The binder covers a patch of the divalent-cation tolerance protein CutA where helices, strands and loops meet, mixing aromatic and aliphatic side chains with charged ones. The binder is a nanobody, numbered sequentially rather than by an antibody scheme. All structures and binding effects here are computed, not measured.

Target: MLSSYVVILTTTPSRDVSLKIARELVERKLVACVNIIPGVYSVYTWKGKVEEAQEELLIMKTKRELIKEVIKLVKELHPYEVPEIISLNISEGYEEYLKWIDEVVTIRR

Starting binder: QLQLVESGGGLVQAGGSMRLSCAASRNVEWLEIGWHRQAPGKQRELVAKIEGDKIDYADSVKGRFTISRDNTKNTVYLQMNSLKVEDTAVYYCAADFKRPGTTKWGQGTQVTVSS

Computed backbone of the complex, before any changes:
């Protein structure tokens, strides 16, 4: 059984971008919380070569129904043309925290 | 896809002023975005660029041109004062995505400075 709660991950090149994305998501009630983790060292392939960068990781907590809207907003604000935006299912959690997610996000439609 | 549409060009007398606008289809605050120009028979050259709060100008326009951004309208402006005949060119808006990414260009707007 898949829970209705997810974690969404994205990486950014700077604190200013991280804060812009995090604040917009929370203010629009698309996510309940965003953790911003500095000190991410990324290794990846670009144009056939291995490249490296320092980044920040955003961990967003929300409901499954909001994934598409979160992706849309993150893309809109992100300086990468193809940003990493992936979701992970929350298999289980502290019930009162999960209920709090329900209370603070807004599913529109 | 990011779209950039320039406007504001036209004919102006030397010594005059003109403001160019670059309307973007999304937020461009954290992209490197700015203005390039291409005069007849010359290569395209950078005029001004803005990324976040960082601004750079070509030496030939310092003190005369000002770049600015309005994030509520997703628009970047180039205020051009004390125009010279040498400023005659097609002015292009360009935005650079960070890696992985490419440069996106507008279609250009003609600026003609008459003596």
């Amino acid at each position: 059984m898949l829970s209705s709660y997810v974690v969404i991950l994205t990486t950014t090149p700077s604190r200013d971008v991280s804060l812009k994305i995090a604040r917009e998501l929370v203010e629009r009630k698309l996510v309940a919380c965003v953790n911003i983790i500095p000190g991410v060292y990324s290794v990846y392939t670009w144009k056939g070569k291995v490249e490296e960068a320092q980044e920040e990781l955003l961990i967003m907590k929300t409901k499954r129904e909001l994934i598409k809207e979160v992706i849309k907003l993150v893309k809109e604000l992100h300086p990468y043309e193809v940003p990493e935006i992936i979701s992970l299912n929350i298999s289980e959690g502290y019930e009162e925290y999960l209920k709090w997610i329900d209370e603070v996000v807004t599913i529109r439609r | 896809q990011l779209q950039l549409v320039e406007s504001g060009g036209g004919l102006v007398q030397a010594g005059g002023s003109m403001r160019l606008s670059c309307a973007a289809s999304r937020n461009v605050e954290w992209l490197e975005i700015g203005w390039h120009r291409q005069a007849p028979g010359k290569q395209r050259e950078l005029v001004a660029k803005i990324e976040g709060d960082k601004i750079d100008y070509a030496d030939s326009v310092k003190g005369r041109f000002t770049i600015s951004r309005d994030n509520t309208k997703n628009t970047v402006y180039l205020q051009m004062n004390s125009l010279k005949v040498e400023d005659t060119a097609v002015y292009y808006c360009a935005a650079d995505f960070k890696r992985p990414g490419t440069t996106k260009w507008g279609q250009g707007t003609q600026v003609t400075v008459s003596s």

The binder's CDR1 lies against target helix residues Asp16, Val17, Glu76 and Leu77. Its CDR3 follows the target's Pro79–Glu81 loop and reaches Tyr44 and Trp46. Below, mutated residues are always the binder's, and their contact partners are the target's.

## Mutant 1

R26Y, G101R and K104R alter both loops. Arg26 hydrogen-bonds to the Glu76 and His78 backbone, Gly101 grazes Trp46 and Glu81, and Lys104 forms a salt bridge with Glu81. The variant is predicted to bind worse and is dropped. No reliable pose emerges to show why.

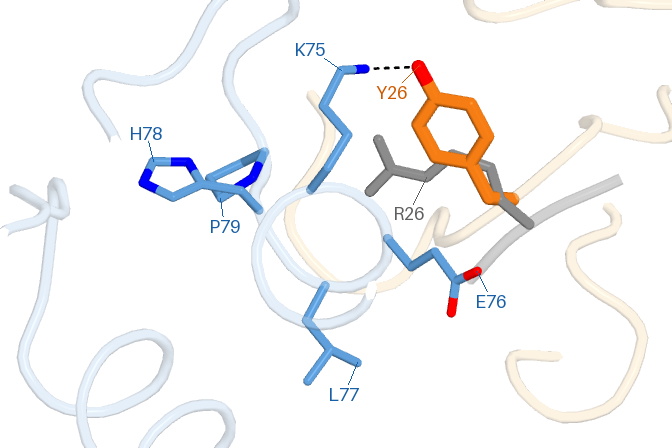
R26Y beside target Glu76 and His78, with the old side chain gray, the new one orange and target residues blue. Only one of the repeated predictions is pictured each time, with dashes for its possible hydrogen bonds; the description keeps to bonds found in a majority of the models.

## Mutant 2

L31F enlarges a leucine resting on Pro79, while G101R again replaces the glycine. With these mutations, engagement will likely be impaired. The pose is uncertain. G101R is common to both mutants so far, but neither isolates it.

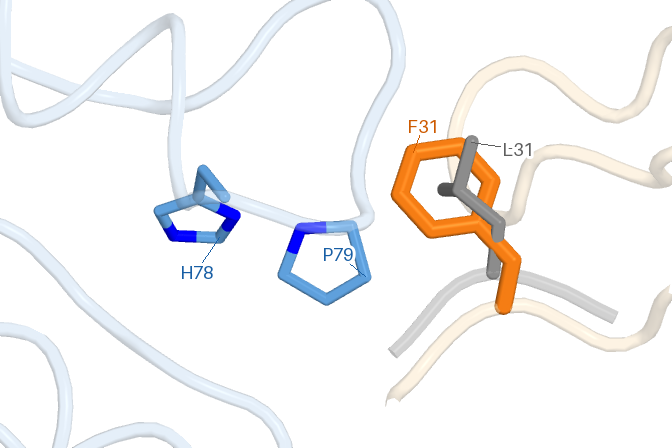
L31F near target His78 and Pro79.

## Mutant 3

P100G removes a proline that lies against Trp46 and shares a backbone hydrogen bond with Glu81, and G101D puts an acid next door. Predicted binding is greatly enhanced, making this the best design so far. Asp101 forms a salt bridge with Lys47 and bonds through its backbone to Glu81, while binder Arg99 gains hydrogen bonds to Tyr80 and the Glu81 backbone. Glycine's flexibility may let the loop settle around the new charge pair.

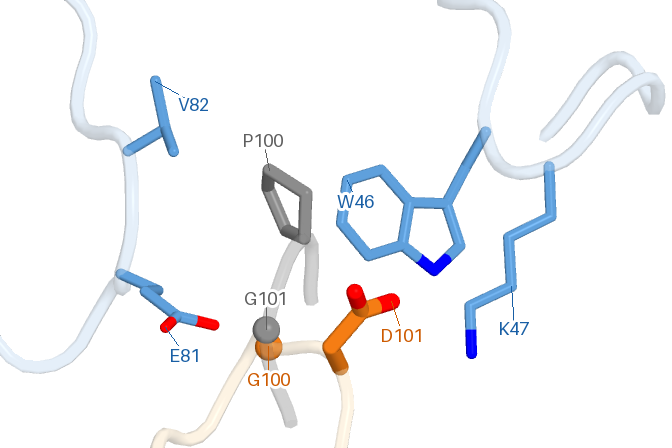
P100G and G101D near target Trp46, Lys47 and Glu81.

## Mutant 4

R26L replaces the arginine bonded to Glu76 and His78, and L31F changes the Pro79 contact. The variant is expected to fall far short of mutant 3. The pose shifts: Phe31 still meets Pro79, but Leu26 touches only Leu77, and binder Asn27 loses Glu76 and Leu77. Leucine's side chain cannot hydrogen-bond, which may loosen CDR1.

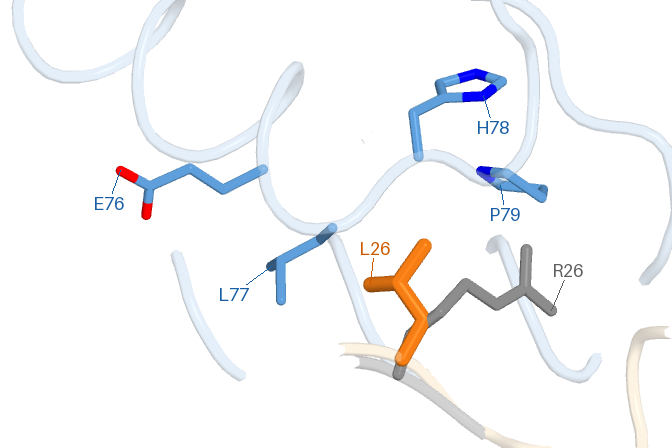
R26L near target Glu76 and Leu77, with the old binder laid onto the new pose.

## Mutant 5

L31S shrinks the side chain on Pro79, and D101E lengthens the acid paired with Lys47. Binding is likely to be much poorer. Without a dependable pose, lost packing cannot be distinguished from a misplaced charge.

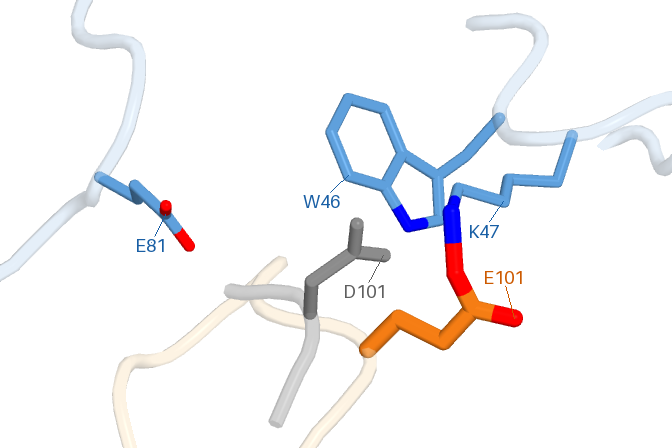
D101E near target Trp46, Lys47 and Glu81.

## Mutant 6

R26W and R99K replace two arginines: one holds the Glu76 and His78 backbone, and the other engages Tyr44, Tyr80, Glu55 and Glu81. Predicted binding deteriorates sharply. No clear pose results, though lysine, despite keeping the charge, would lack arginine's flat hydrogen-bonding group.

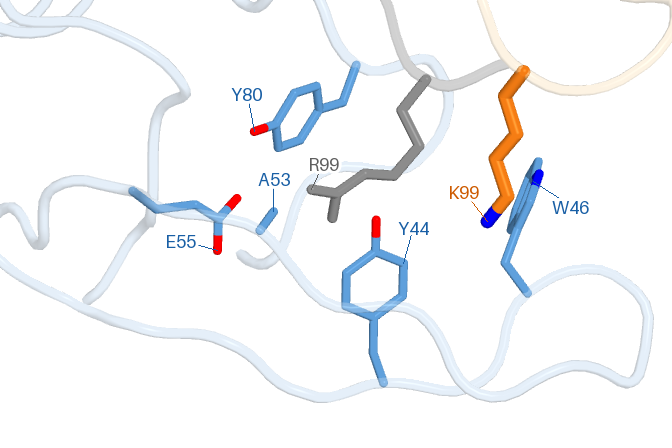
R99K near target Tyr44, Glu55 and Tyr80, with the variant laid onto the earlier pose.

## Mutant 7

W30Y, K54S and F97R come together. Trp30 covers Asp16, Val17 and Pro79, Lys54 in CDR2 has no steady partner, and Phe97 spans Pro79, Tyr80 and Glu81. The variant is predicted to bind far worse and is dropped. Tyr30 adds Lys20, but Arg97 retains only Glu81, and binder Asp101 comes close to that same acid. Lost ring packing and charge repulsion may both contribute.

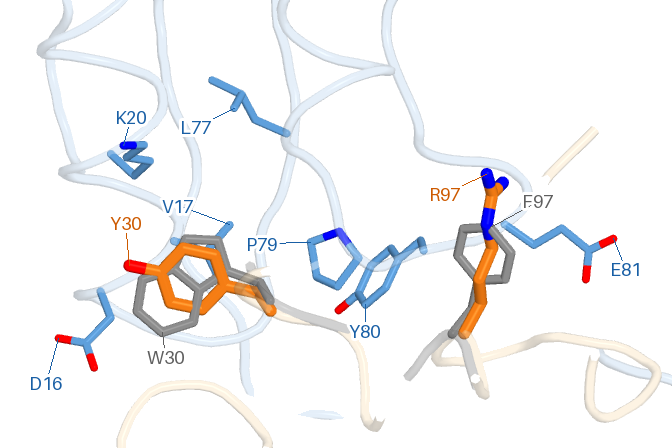
W30Y and F97R near target Val17, Lys20, Pro79 and Glu81.

## Mutant 8

W30Y changes the ring over Val17, and F97L removes the one along Pro79–Glu81. If the binder takes on both, its engagement is expected to be severely impaired. The binder cannot be placed reliably, leaving the cause open.

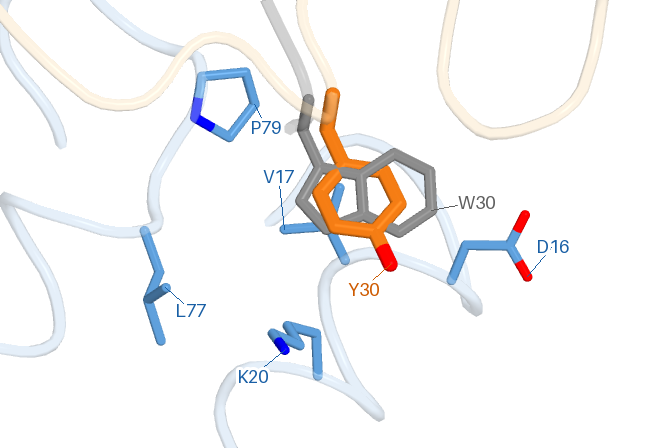
W30Y near target Asp16, Val17 and Pro79.

## Mutant 9

F97H and R99H put histidines at two positions touching Tyr80. Following these mutations, computed binding is greatly reduced. The pose is unresolved, but a small, mostly neutral ring plausibly replaces neither phenylalanine's hydrophobic face nor arginine's reach to Glu55.

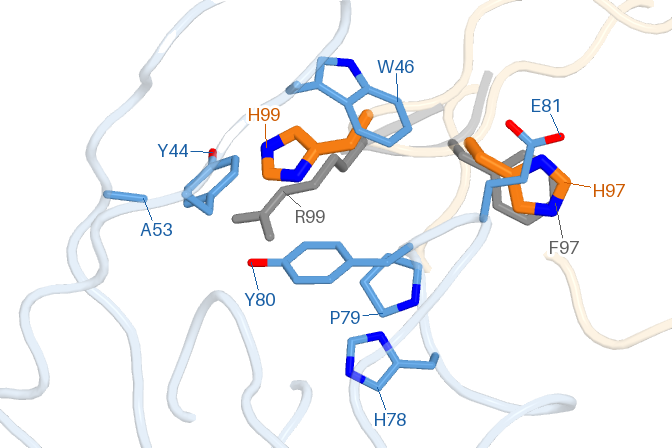
R99H and F97H near target Tyr44, Pro79 and Tyr80.

## Mutant 10

L31I and F97M change two residues on Pro79, and D101N neutralizes the partner of Lys47. The variant is expected to fall short of mutant 3. Ile31 only brushes Pro79, Met97 touches just Glu81, and Asn101 keeps the backbone bond without the salt bridge. Thinner cover of Pro79 and the missing charge pair are both plausible costs.

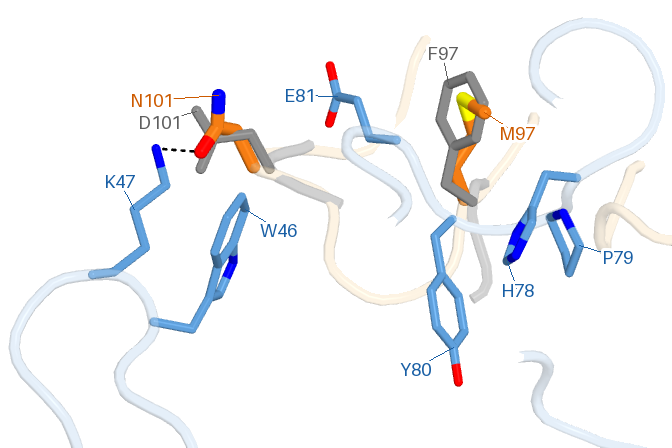
F97M and D101N near target Lys47, Pro79 and Glu81.

## Mutant 11

W30Y and F97M replace the two rings that meet Pro79. Binding is predicted to be much poorer. Tyr30 trades Asp16 for Pro13 and a hydrogen bond to Ser14, Met97 leaves Pro79, and binder Asn27 loses Glu76. The hydroxyl may draw CDR1 out of position in this combination.

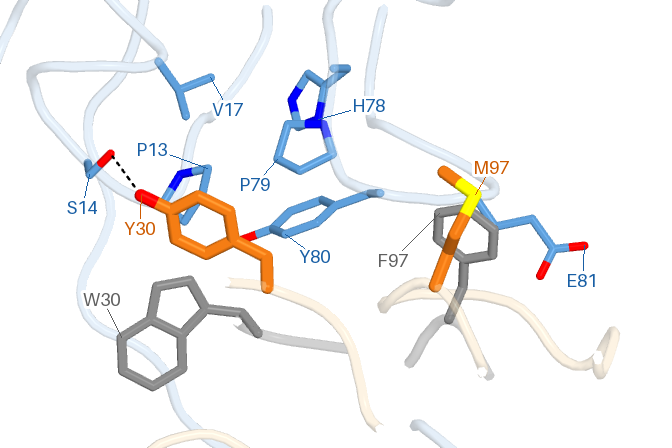
W30Y and F97M near target Pro13, Ser14 and Tyr80, with the old binder laid onto the new pose.

## Mutant 12

W30F and F97M change the same rings, while K104Y replaces the lysine paired with Glu81. Predicted binding improves, and this becomes the best design so far. Phe30 keeps tryptophan's partners and adds Lys20, Met97 touches only Glu81, and Tyr104 lies against Glu81 and hydrogen-bonds to it. Comparison with mutant 11 points to Phe30, Tyr104 or both, perhaps through closer packing.

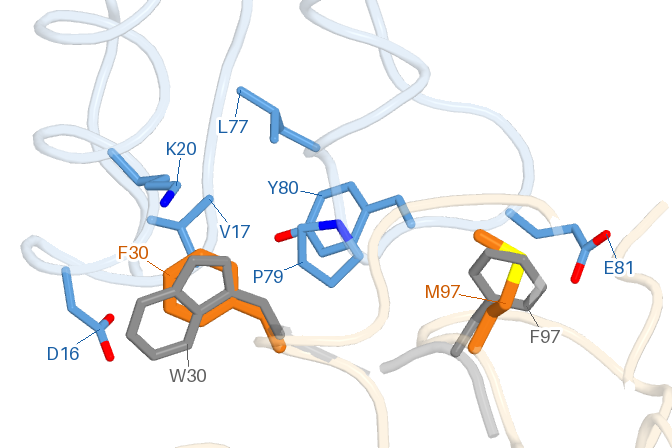
W30F and F97M near target Val17, Lys20, Pro79 and Glu81.

## Mutant 13

M97L changes a Glu81 contact, and R99N shortens the arginine that engages Tyr44, Tyr80 and Glu55. The variant is dropped, with far worse predicted binding than mutant 12. Leu97 adds Tyr80, but Asn99 only skims Trp46 and Tyr80. Losing the arginine's salt bridge and packing seems the likelier cause.

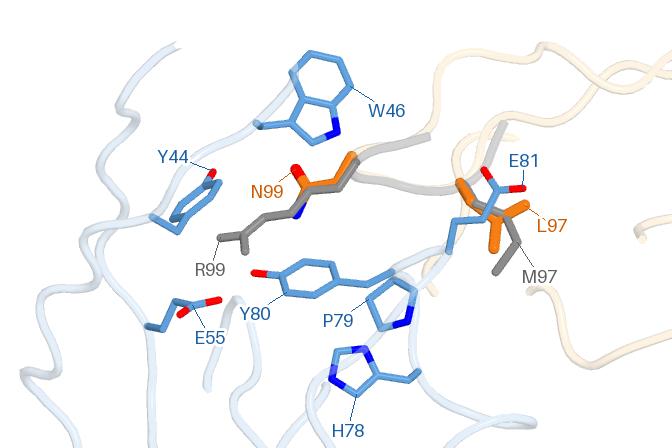
R99N and M97L near target Tyr44, Glu55 and Tyr80.

## Mutant 14

F30L removes the ring over Val17 and Lys20, while M97G and Y104F trim two partners of Glu81. Engagement will likely be heavily impaired. There is no trustworthy pose, although the mutations remove both packing surface and a hydrogen-bonding hydroxyl.

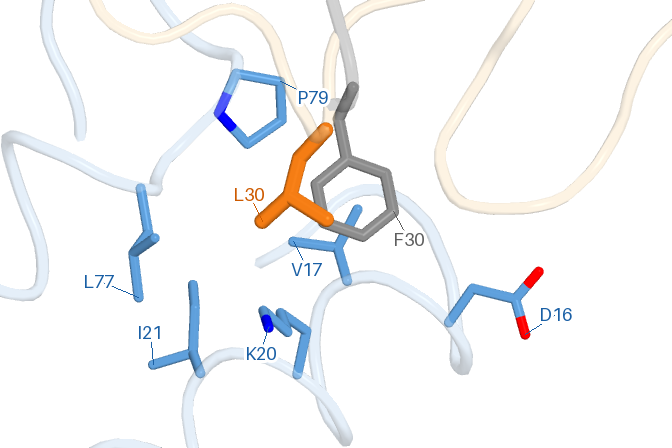
F30L near target Val17, Lys20 and Pro79.

## Mutant 15

R26N and N27P replace two residues hydrogen-bonded to Glu76, and Y104M replaces the tyrosine on Glu81. Modelled binding is greatly reduced. Asn26 still bonds to the Glu76 and His78 backbone, but Pro27 touches only Leu77, and Met104 has no stable contact. Proline's lack of a backbone NH may compound the loss at Glu81.

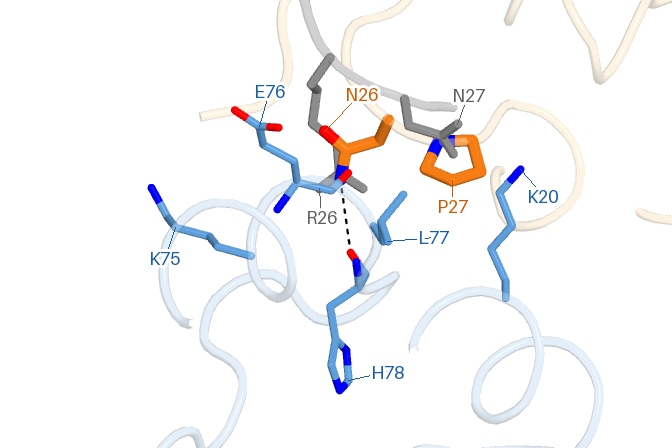
R26N and N27P near target Glu76, Leu77 and His78.

## Mutant 16

N27Y enlarges the residue on Glu76 and Leu77, and M97F returns phenylalanine to a position touching only Glu81. The variant is expected to surpass mutant 12 and becomes the best design so far. Tyr27 keeps the backbone bond to Glu76 and reaches Lys20, which loses its salt bridge to binder Glu29. Phe97 again spans Pro79–Glu81, and binder Arg99 and Asp101 regain backbone bonds to Glu81. Broader packing by either ring could explain the gain.

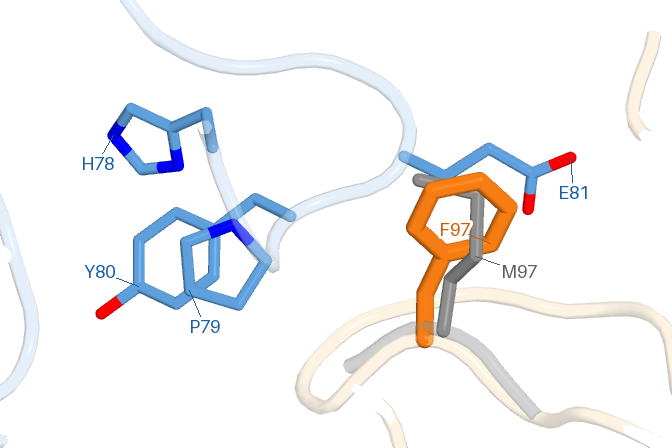
M97F near target Pro79, Tyr80 and Glu81.

## Mutant 17

R26I and Y27R replace the pair holding Glu76, and G100I adds bulk where glycine grazes Trp46 and Glu81. Binding is likely to be far poorer than for mutant 16. With no settled pose, lost CDR1 contacts and a crowded CDR3 turn remain guesses.

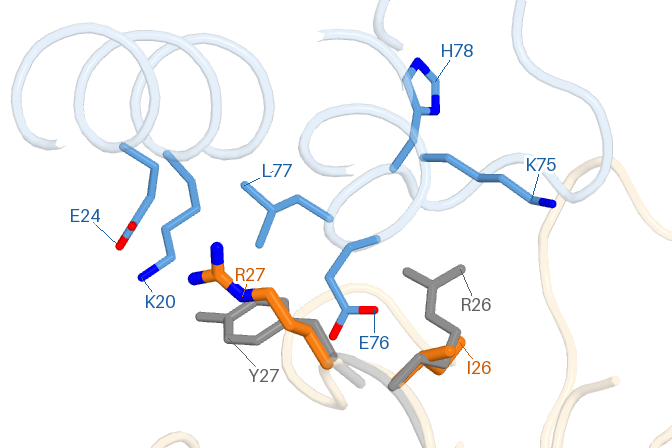
Y27R and R26I near target Lys20, Glu76 and His78, with the variant laid onto the earlier pose.

## Mutant 18

R26K changes the donor to Glu76 and His78, and R99Y replaces the arginine among Tyr44, Trp46, Tyr80 and Glu55. Predicted binding deteriorates steeply. Lys26 keeps the hydrogen bond to His78 but loses the one to Glu76, and Tyr99 touches only Tyr80. A neutral ring apparently cannot reproduce the arginine's network, though R26K may share the blame.

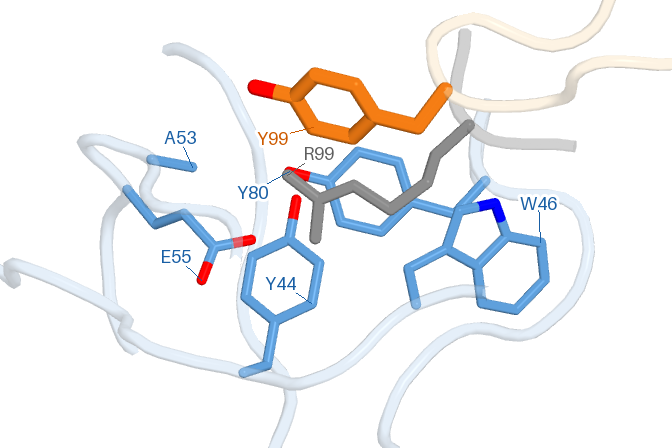
R99Y near target Tyr44, Trp46, Glu55 and Tyr80.

## What the predictions favor

Mutant 16 is the best overall, with a confidently modelled interface and far better predicted binding than the start. It carries N27Y, W30F, P100G, G101D and K104Y.

Final binder: QLQLVESGGGLVQAGGSMRLSCAASRYVEFLEIGWHRQAPGKQRELVAKIEGDKIDYADSVKGRFTISRDNTKNTVYLQMNSLKVEDTAVYYCAADFKRGDTTYWGQGTQVTVSS

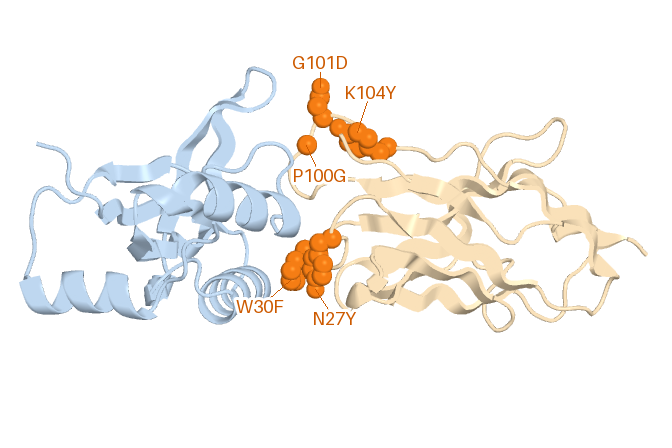
The final complex, with the target pale blue, the binder pale orange and side chains that differ from the start as orange spheres.

The predictions favor a binder that surrounds the target's Pro79–Glu81 loop. In CDR3, that means phenylalanine at 97, backbone hydrogen bonds from 98 and 99, and arginine at 99 reaching among the target's aromatic rings to Glu55. Glycine at 100, aspartate at 101 facing Lys47, and tyrosine at 104 against Glu81 complete that side. In CDR1, they favor arginine at 26 for the Glu76 and His78 backbone, tyrosine at 27 and phenylalanine at 30 against the helices, and leucine at 31 on Pro79.

They disfavor replacing binder Arg26, Leu31, Arg99 or Asp101, even conservatively, and placing tyrosine at 30. Every mutant carries several mutations, so these preferences are inferred from combinations.